# Substitutions in a nanobody designed against a Marinomonas RES domain protein

The target was a RES domain protein from Marinomonas.

Target sequence: MKLFRLCRTEFADTAFDGYGARTYGGRWNPKGSSCVYLGESKSVCLLETVVHLHDASALDQFAMLSIEVPDDLILKFPEDALPKSWQAYPAPQELADLGAEWLDSQASLILLVPSVISGDYCALLNPNHPRCKEFTSLAQREAFRIDQRLVQKV

Starting nanobody, numbered sequentially along the chain: DVQLVESGGGLVQAGGSLRLSCAASGFTFSDYGMYWGRQAPGKGREWVSDIFPGSDEAYYASSVKGRFTISRDNAKNTLYLQMNNLKPEDTALYYCVKIEYLSPFLDGHVWGQGTQVTVSS

This is the structural model for those sequences.
């Protein structure tokens, strides 16, 4: 399965360490747990990012990376286990707790979770999984350009 | 522009102490998580300790826990690393790092130039 992530072009070697999510927390990880957020497509990565931008010109400093992960290292979060408020803002703590359980288990490299923004899938990557570097070391830089109309002020 | 300027490195005997400082500018320091990383000769970069934004919550690599203390002074825009009971294995170039976070799908690291710490036996 091919998965995608934005990074700053000059810091591509840190794109998969999970430090941002560890420091600030995410919808599916508590503060203190390293986790990397990927999109199932370039479009998912862009949508999950552009909602926080006020200027599309900032994206000229970023690159799109891709990794290929075999299906036997991928789990899908069961939809029937989603809490009823899973789409809430702020995110319910239960989602972060579920993500922490998956991270601690090391049951897979990837956990597919639904995107609140797009309705498609995001992928969580566990940077502490023993096989993580095997795939992230082979990351490819993708062709990437954003149309400025996507980041116009609302 | 973001600037991170490390200082306080040097040569020290095993068992000694050093205090590293990182002067930060070009951003609202208190809003960002910061960390110290290091790179020993012939090795990759290693995370040492981090500190969360707006709090004194701090975390440490197992190799330094109990010996190193990270702190921040938000009024002075300065990050610190107090290093006690230094060992030859602590010899490295120490980097101050700002953790950028636009979204969970886009973060990054802004690194300083580093300050050399050399621990002799």
């Amino acid at each position: 399965m091919k998965l995608f992530r934005l990074c700053r072009t000059e810091f591509a070697d840190t794109a998969f360490d999970g430090y941002g999510a560890r420091t600030y927390g995410g919808r599916w990880n508590p503060k203190g747990s390293s986790c990397v957020y990927l999109g199932e497509s370039k479009s998912v990565c862009l949508l999950e990012t552009v909602v926080h931008l006020h200027d599309a010109s900032a994206l000229d400093q970023f690159a799109m990376l891709s990794i290929e992960v075999p299906d036997d290292l991928i789990l899908k979060f069961p939809e029937d286990a989603l809490p009823k408020s899973w789409q809430a803002y702020p995110a319910p703590q239960e989602l972060a707790d579920l993500g922490a359980e998956w991270l601690d288990s090391q049951a897979s490299l990837i956990l597919l979770v639904p995107s609140v923004i797009s309705g498609d899938y995001c992928a969580l990557l566990n940077p502490n999984h023993p096989r993580c570097k095997e795939f992230t070391s082979l990351a490819q830089r993708e062709a990437f350009r954003i149309d400025q109309r996507l980041v116009q002020k609302v | 522009d973001v600037q991170l300027v490390e200082s306080g490195g040097g040569l020290v005997q095993a068992g000694g102490s050093l205090r590293l400082s990182c002067a930060a500018s070009g951003f609202t320091f208190s809003d960002y998580g910061m960390y110290w990383g290091r790179q020993a000769p012939g090795k990759g970069r290693e995370w040492v300790s981090d500190i969360f934004p707006g709090s004194d919550e701090a975390y440490y690599a197992s190799s330094v826990k109990g010996r190193f203390t990270i702190s921040r002074d938000n009024a002075k825009n300065t990050l610190y690393l107090q290093m006690n009971n230094l060992k030859p294995e602590d010899t490295a170039l120490y980097y101050c790092v700002k953790i950028e976070y636009l979204s969970p799908f886009l973060d990054g690291h802004v690194w300083g130039q580093g300050t050399q710490v050399t621990v002799s036996s």

Every effect on binding described here, like every structure, was predicted by computation and not measured.

Variant 1. I99F+L106I changed two hydrophobic residues in the binder's CDR3. I99 had rested against target T23 and Y24, with a backbone hydrogen bond to Y24, while L106 had sat among target C7, T49 and F62. Predicted affinity was lower, so the starting design remained the parent, the design on which the next variant was built. The model could not place the variant reliably on the target. A bulkier ring at 99 or a differently branched side chain at 106 may have fitted poorly, but their effects could not be separated.

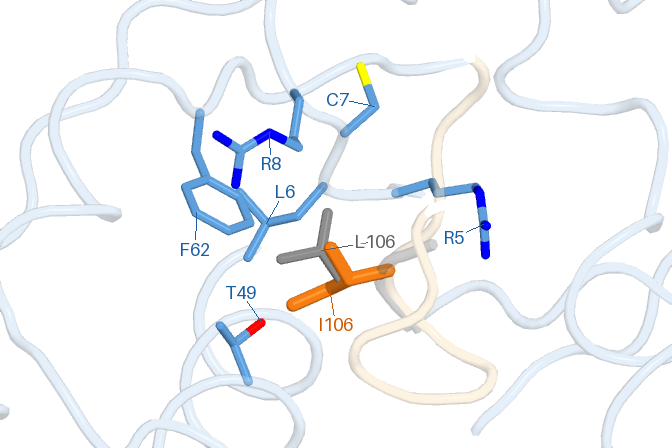
L106I is shown near target C7, T49 and F62, with the old side chain in gray, the new one in orange and the target's residues in blue. Only one of the repeated predictions is pictured each time, with dashes for its possible hydrogen bonds; the text follows the consensus of the predictions, so the two can differ.

Variant 2. D50G+G108D removed an aspartate from CDR2 and added one to CDR3. Binder D50 had formed a salt bridge with target R22, whereas G108 had made no consistent contact. The calculation favored the pair, and this variant became the parent. G50 had no lasting contact with the target, but D108 lay against target R8 and formed a salt bridge with it. Elsewhere, binder F52 lost contact with target K31, binder D107 no longer packed against target G20, and binder Y101 lost its hydrogen bond to the backbone of target G25. The new charge pair may have outweighed these losses, although neither substitution was tested alone.

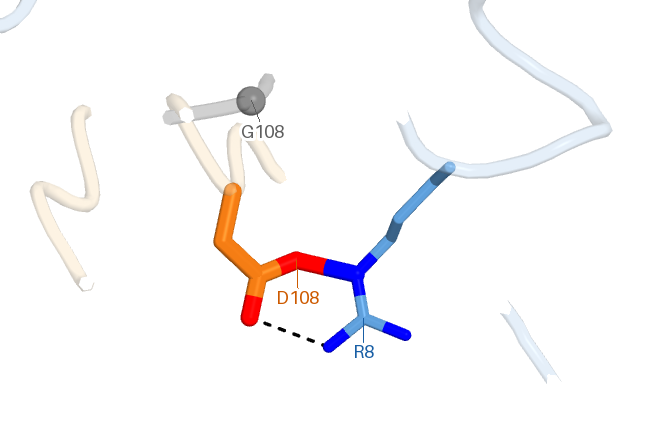
G108D is shown with target R8.

Variant 3. D108E lengthened by one methylene group the acidic side chain that had paired with target R8. The variant ranked lower than the parent, and D108 was kept. E108 still formed the salt bridge and also reached target F11, while binder D107 regained its packing against target G20. These contacts did not explain the decline, though a more flexible side chain may cost more to hold in place.

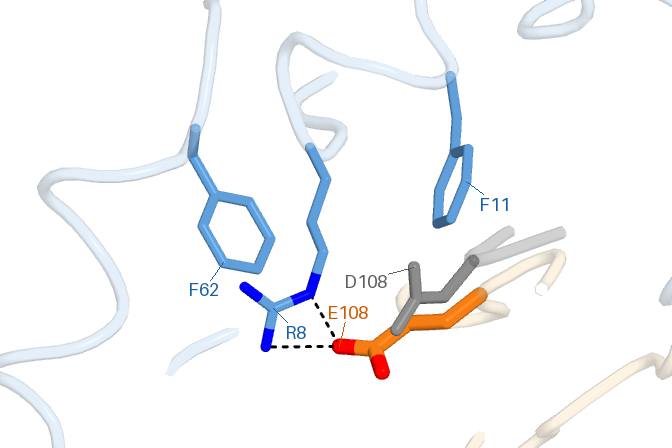
D108E is shown with target R8, F11 and F62.

Variant 4. Y101P replaced a CDR3 tyrosine that had leaned against target Y24. By the model, this variant was far less likely to bind, and it was set aside. No dependable bound arrangement emerged. Proline lacks the aromatic ring, has no backbone NH and restricts the shape of a loop, so either lost packing or a distorted CDR3 could have been responsible.

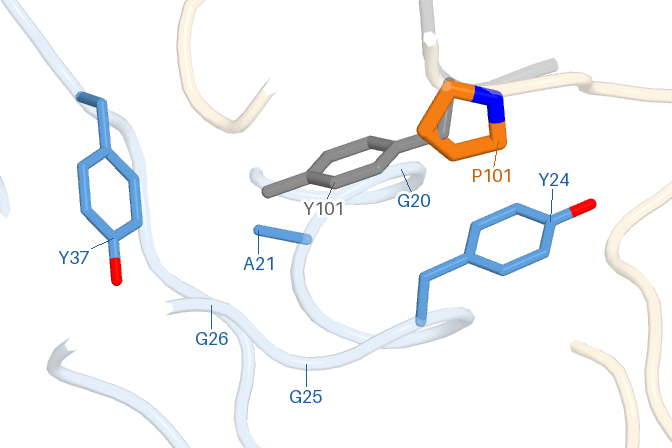
Y101P is shown with target G20, A21, Y24 and G25.

Variant 5. S103V put a branched, nonpolar side chain in place of a CDR3 serine that had touched target T49 and H52. Predicted affinity fell sharply, and the parent was retained. The binder's position was too uncertain for new contacts to be read. Valine may have crowded this helical part of the target, and it had no hydroxyl to offer the polar side chains there.

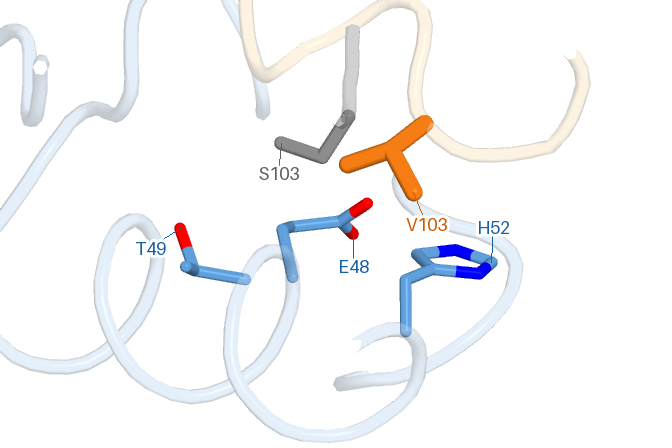
S103V is shown beside target E48, T49 and H52.

Variant 6. S103D gave the same position, next to target T49 and H52, a negative charge. It was disfavored by the calculation, so serine stayed. D103 touched target H52 and hydrogen-bonded to it, but the binder shifted, and its Y35 lost contact with target Y19. Together with the valine result, this suggested a site suited to a small, neutral, polar residue, where even a new hydrogen bond did not make up for a larger side chain.

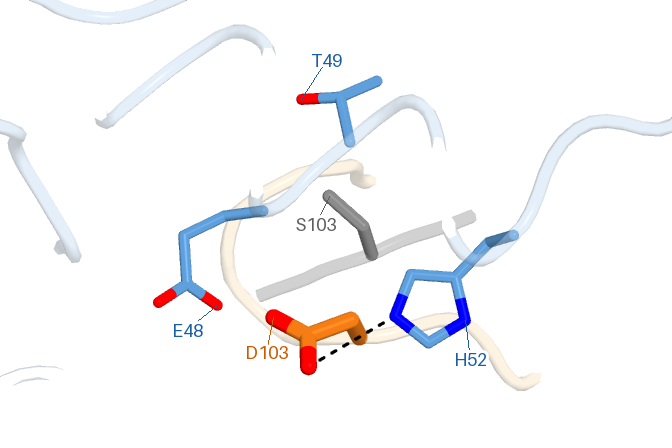
S103D is shown beside target E48, T49 and H52.

Variant 7. F52Y+F105Q altered two binder phenylalanines. F52 in CDR2 had contacted target T23, and F105 in CDR3 had nestled among target Y37, L38, E48 and C122. The variant ranked far lower and was dropped. The model gave no trustworthy structure for the complex. Replacing the well-surrounded ring at 105 with a polar amide was a plausible cause, but the added hydroxyl at 52 could also have contributed.

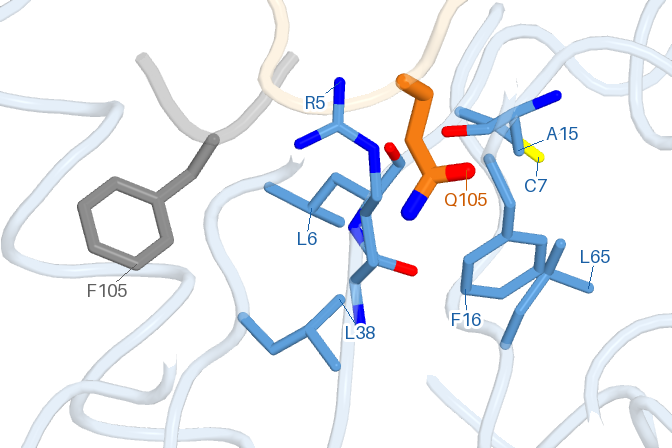
F105Q is shown with the variant laid onto the earlier design's pose, near target residues including R5, L6, C7 and L38.

Variant 8. G33Q added a side chain to a CDR1 glycine whose backbone had hydrogen-bonded to target Y24. The calculation strongly disfavored it, and glycine was kept. The variant could not be positioned with confidence. Glycine probably let the backbone approach Y24 closely, or adopt a shape that glutamine could not easily match.

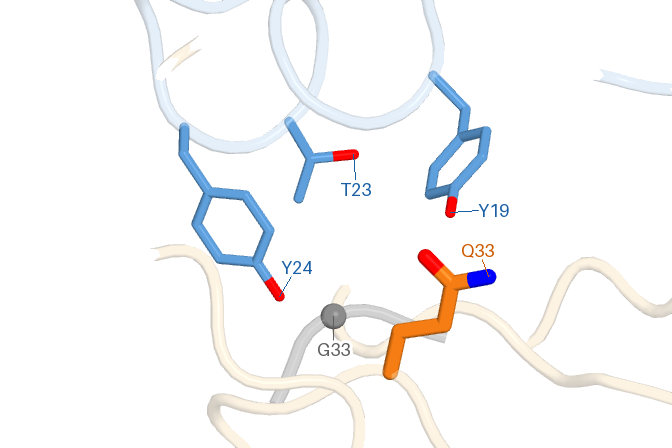
G33Q is shown with target Y19, T23 and Y24.

Variant 9. P104N+F105V changed adjacent CDR3 residues. P104 had touched target Y37 and made a backbone hydrogen bond to target R5, while F105 had lain against target Y37, L38, E48 and C122. Predicted affinity was much lower, and neither substitution was carried forward. Again there was no reliable picture of the complex. Valine is hydrophobic but may have been too small to fill the ring's place. Both variants lacking F105 fared very poorly, which pointed to that ring without proving its role, since each carried another substitution.

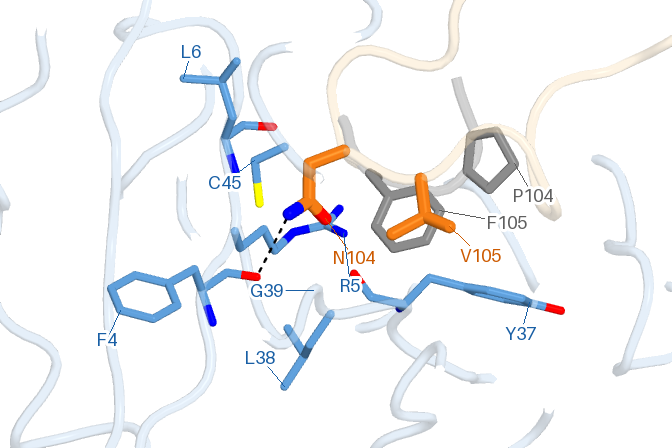
P104N+F105V is shown with target residues including R5, Y37, L38 and C45.

Variant 10. H109L replaced a CDR3 histidine that had only grazed target F11, Y19 and G20 in the parent. The model rated the variant less likely to bind, and H109 remained. L109 made similarly faint contact, now with target R8, F11 and T14. Such light contacts offered little explanation, though histidine's polarity may have suited this edge of the interface better.

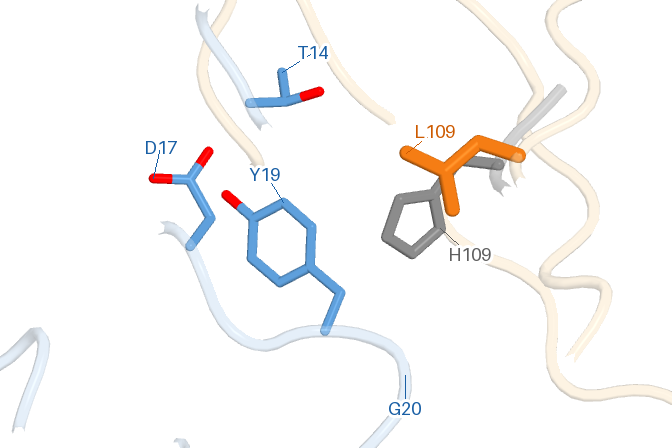
H109L is shown with target T14, D17, Y19 and G20.

Variant 11. P104D replaced the proline that had touched target Y37 and bonded through its backbone to target R5, this time leaving binder F105 intact. Predicted affinity was higher, and the variant became the parent. D104 preserved both interactions, added contact with target G26 and hydrogen-bonded to the backbone of target R27. Binder D107 also settled against target G20 again. The gain probably came from giving the target's loop a polar partner that proline could not supply. Proline was therefore dispensable here, which added to the suspicion against F105V in variant 9.

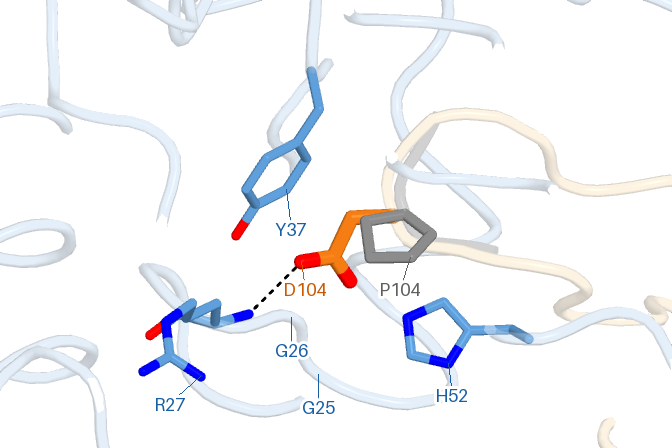
P104D is shown with target residues including G26, R27 and Y37.

Variant 12. Y59M exchanged a CDR2 tyrosine that had lain against target R22 and hydrogen-bonded to target T23. The variant ranked higher and took over as the parent. M59 kept the contact with R22 but gave up the hydrogen bond. Flexible methionine may have fitted more comfortably along the arginine side chain, although the contacts alone did not account for the improvement.

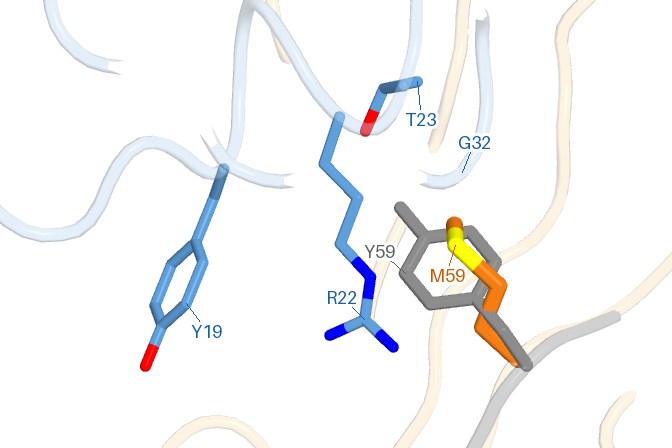
Y59M is shown with target Y19, R22, T23 and G32.

Variant 13. H109F placed a larger, nonpolar ring where histidine had brushed target F11, T14, Y19 and G20. Predicted affinity dropped steeply, and the parent was unchanged. F109 pressed against target R8 and F11, but binder W47 lost contact with target R22, and binder D107 lost its packing against target G20. Firmer contact at this edge may have disturbed the fit elsewhere. With leucine also disfavored, the position appeared to prefer polar histidine to a hydrophobic side chain.

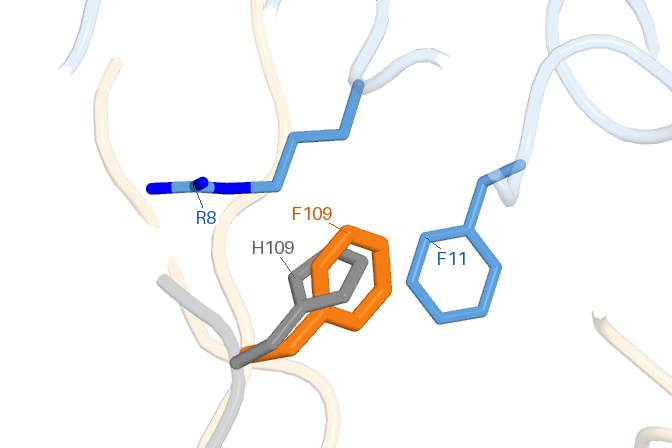
H109F is shown with target R8 and F11, the old binder laid onto the new pose.

Variant 14. Y101Q replaced the tyrosine that, in this parent, had covered target G20, A21 and Y24. The variant was heavily disfavored by the calculation and was not kept. Q101 reached only Y24. Packing was also lost between binder W47 and target R22, binder F52 and target K31, and binder D107 and target G20. Because glutamine imposes none of proline's backbone restrictions, the missing tyrosine ring was the likeliest common cause here and in variant 4. A broad, flat ring can lie close over small helix residues such as glycine and alanine.

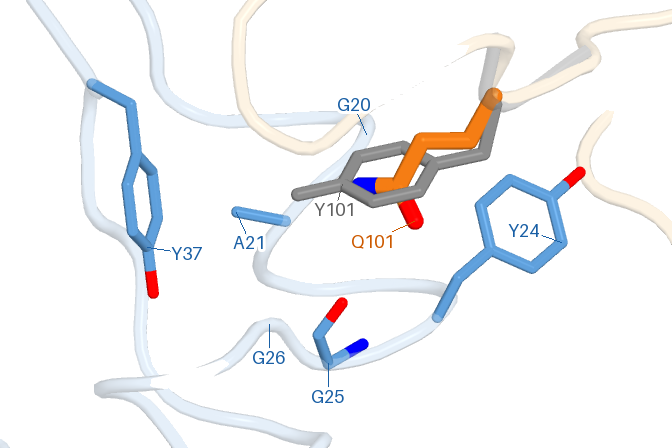
Y101Q is shown with target G20, A21, Y24 and G25.

Variant 15. Y101Q+H109F combined the previous two substitutions, removing the tyrosine over target G20, A21 and Y24 and the histidine that had skimmed target F11, T14, Y19 and G20. It ranked far below the parent and was discarded. Q101 again touched only Y24, and F109 again met target R8 and F11. Binder Y32 gained contact with target Y24, and binder Y35 and W47 with target F11. However, W47 left target Y19 and R22, and binder G33 lost its backbone hydrogen bond to target Y24. The interface seemed to have rearranged, with the new contacts failing to make up for the old.

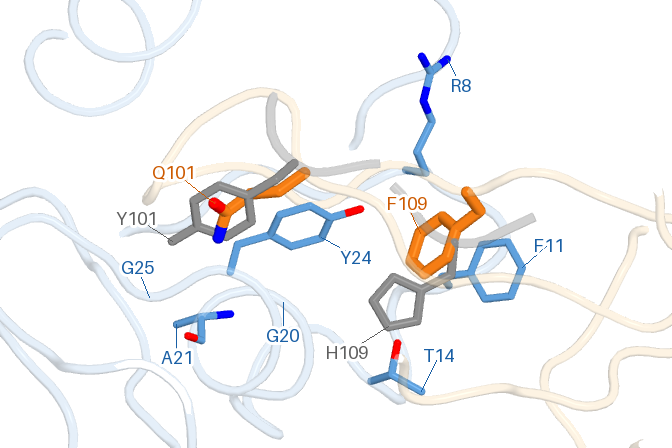
Y101Q+H109F is shown with target residues including R8, F11, G20, A21 and Y24.

The best design overall was variant 12, which carried D50G+Y59M+P104D+G108D. Its predicted affinity was far higher than that of the starting design, and its interface was modelled with moderate confidence.

Final sequence: DVQLVESGGGLVQAGGSLRLSCAASGFTFSDYGMYWGRQAPGKGREWVSGIFPGSDEAMYASSVKGRFTISRDNAKNTLYLQMNNLKPEDTALYYCVKIEYLSDFLDDHVWGQGTQVTVSS

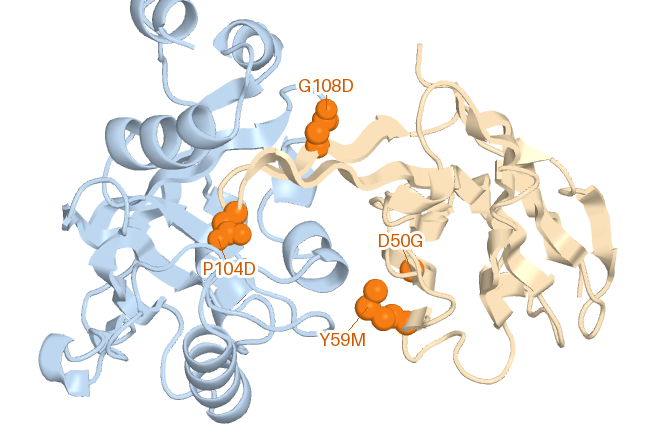
The whole final complex is shown with the target in pale blue, the binder in pale orange and the side chains that differ from the start as orange spheres.

Against this target, the predictions favored an interface carried mainly by the binder's CDR3. They favored tyrosine at 101, over target G20, A21 and Y24, and a small, polar serine at 103, which hydrogen-bonded to target T49 in the final model. They also supported keeping the aromatic F105 against target Y37 and L38, along with the aliphatic I99 and L106, although that evidence came only from paired substitutions. Short acidic side chains complemented this packing: binder D104 bonded to the backbone of target R27, while binder D107 and D108 paired with target R5 and R8, respectively. Outside CDR3, the preferred residues were glycine at 33, close to target Y24, and methionine at 59, against target R22. Glycine at 50 was assessed only together with D108.

The predictions argued against removing the ring at binder position 101, enlarging G33 or S103, lengthening D108, or making H109 hydrophobic. Several disfavored variants gained contacts, so a new contact was not enough by itself, and the calculation tended to favor substitutions that left the central CDR3 packing in place.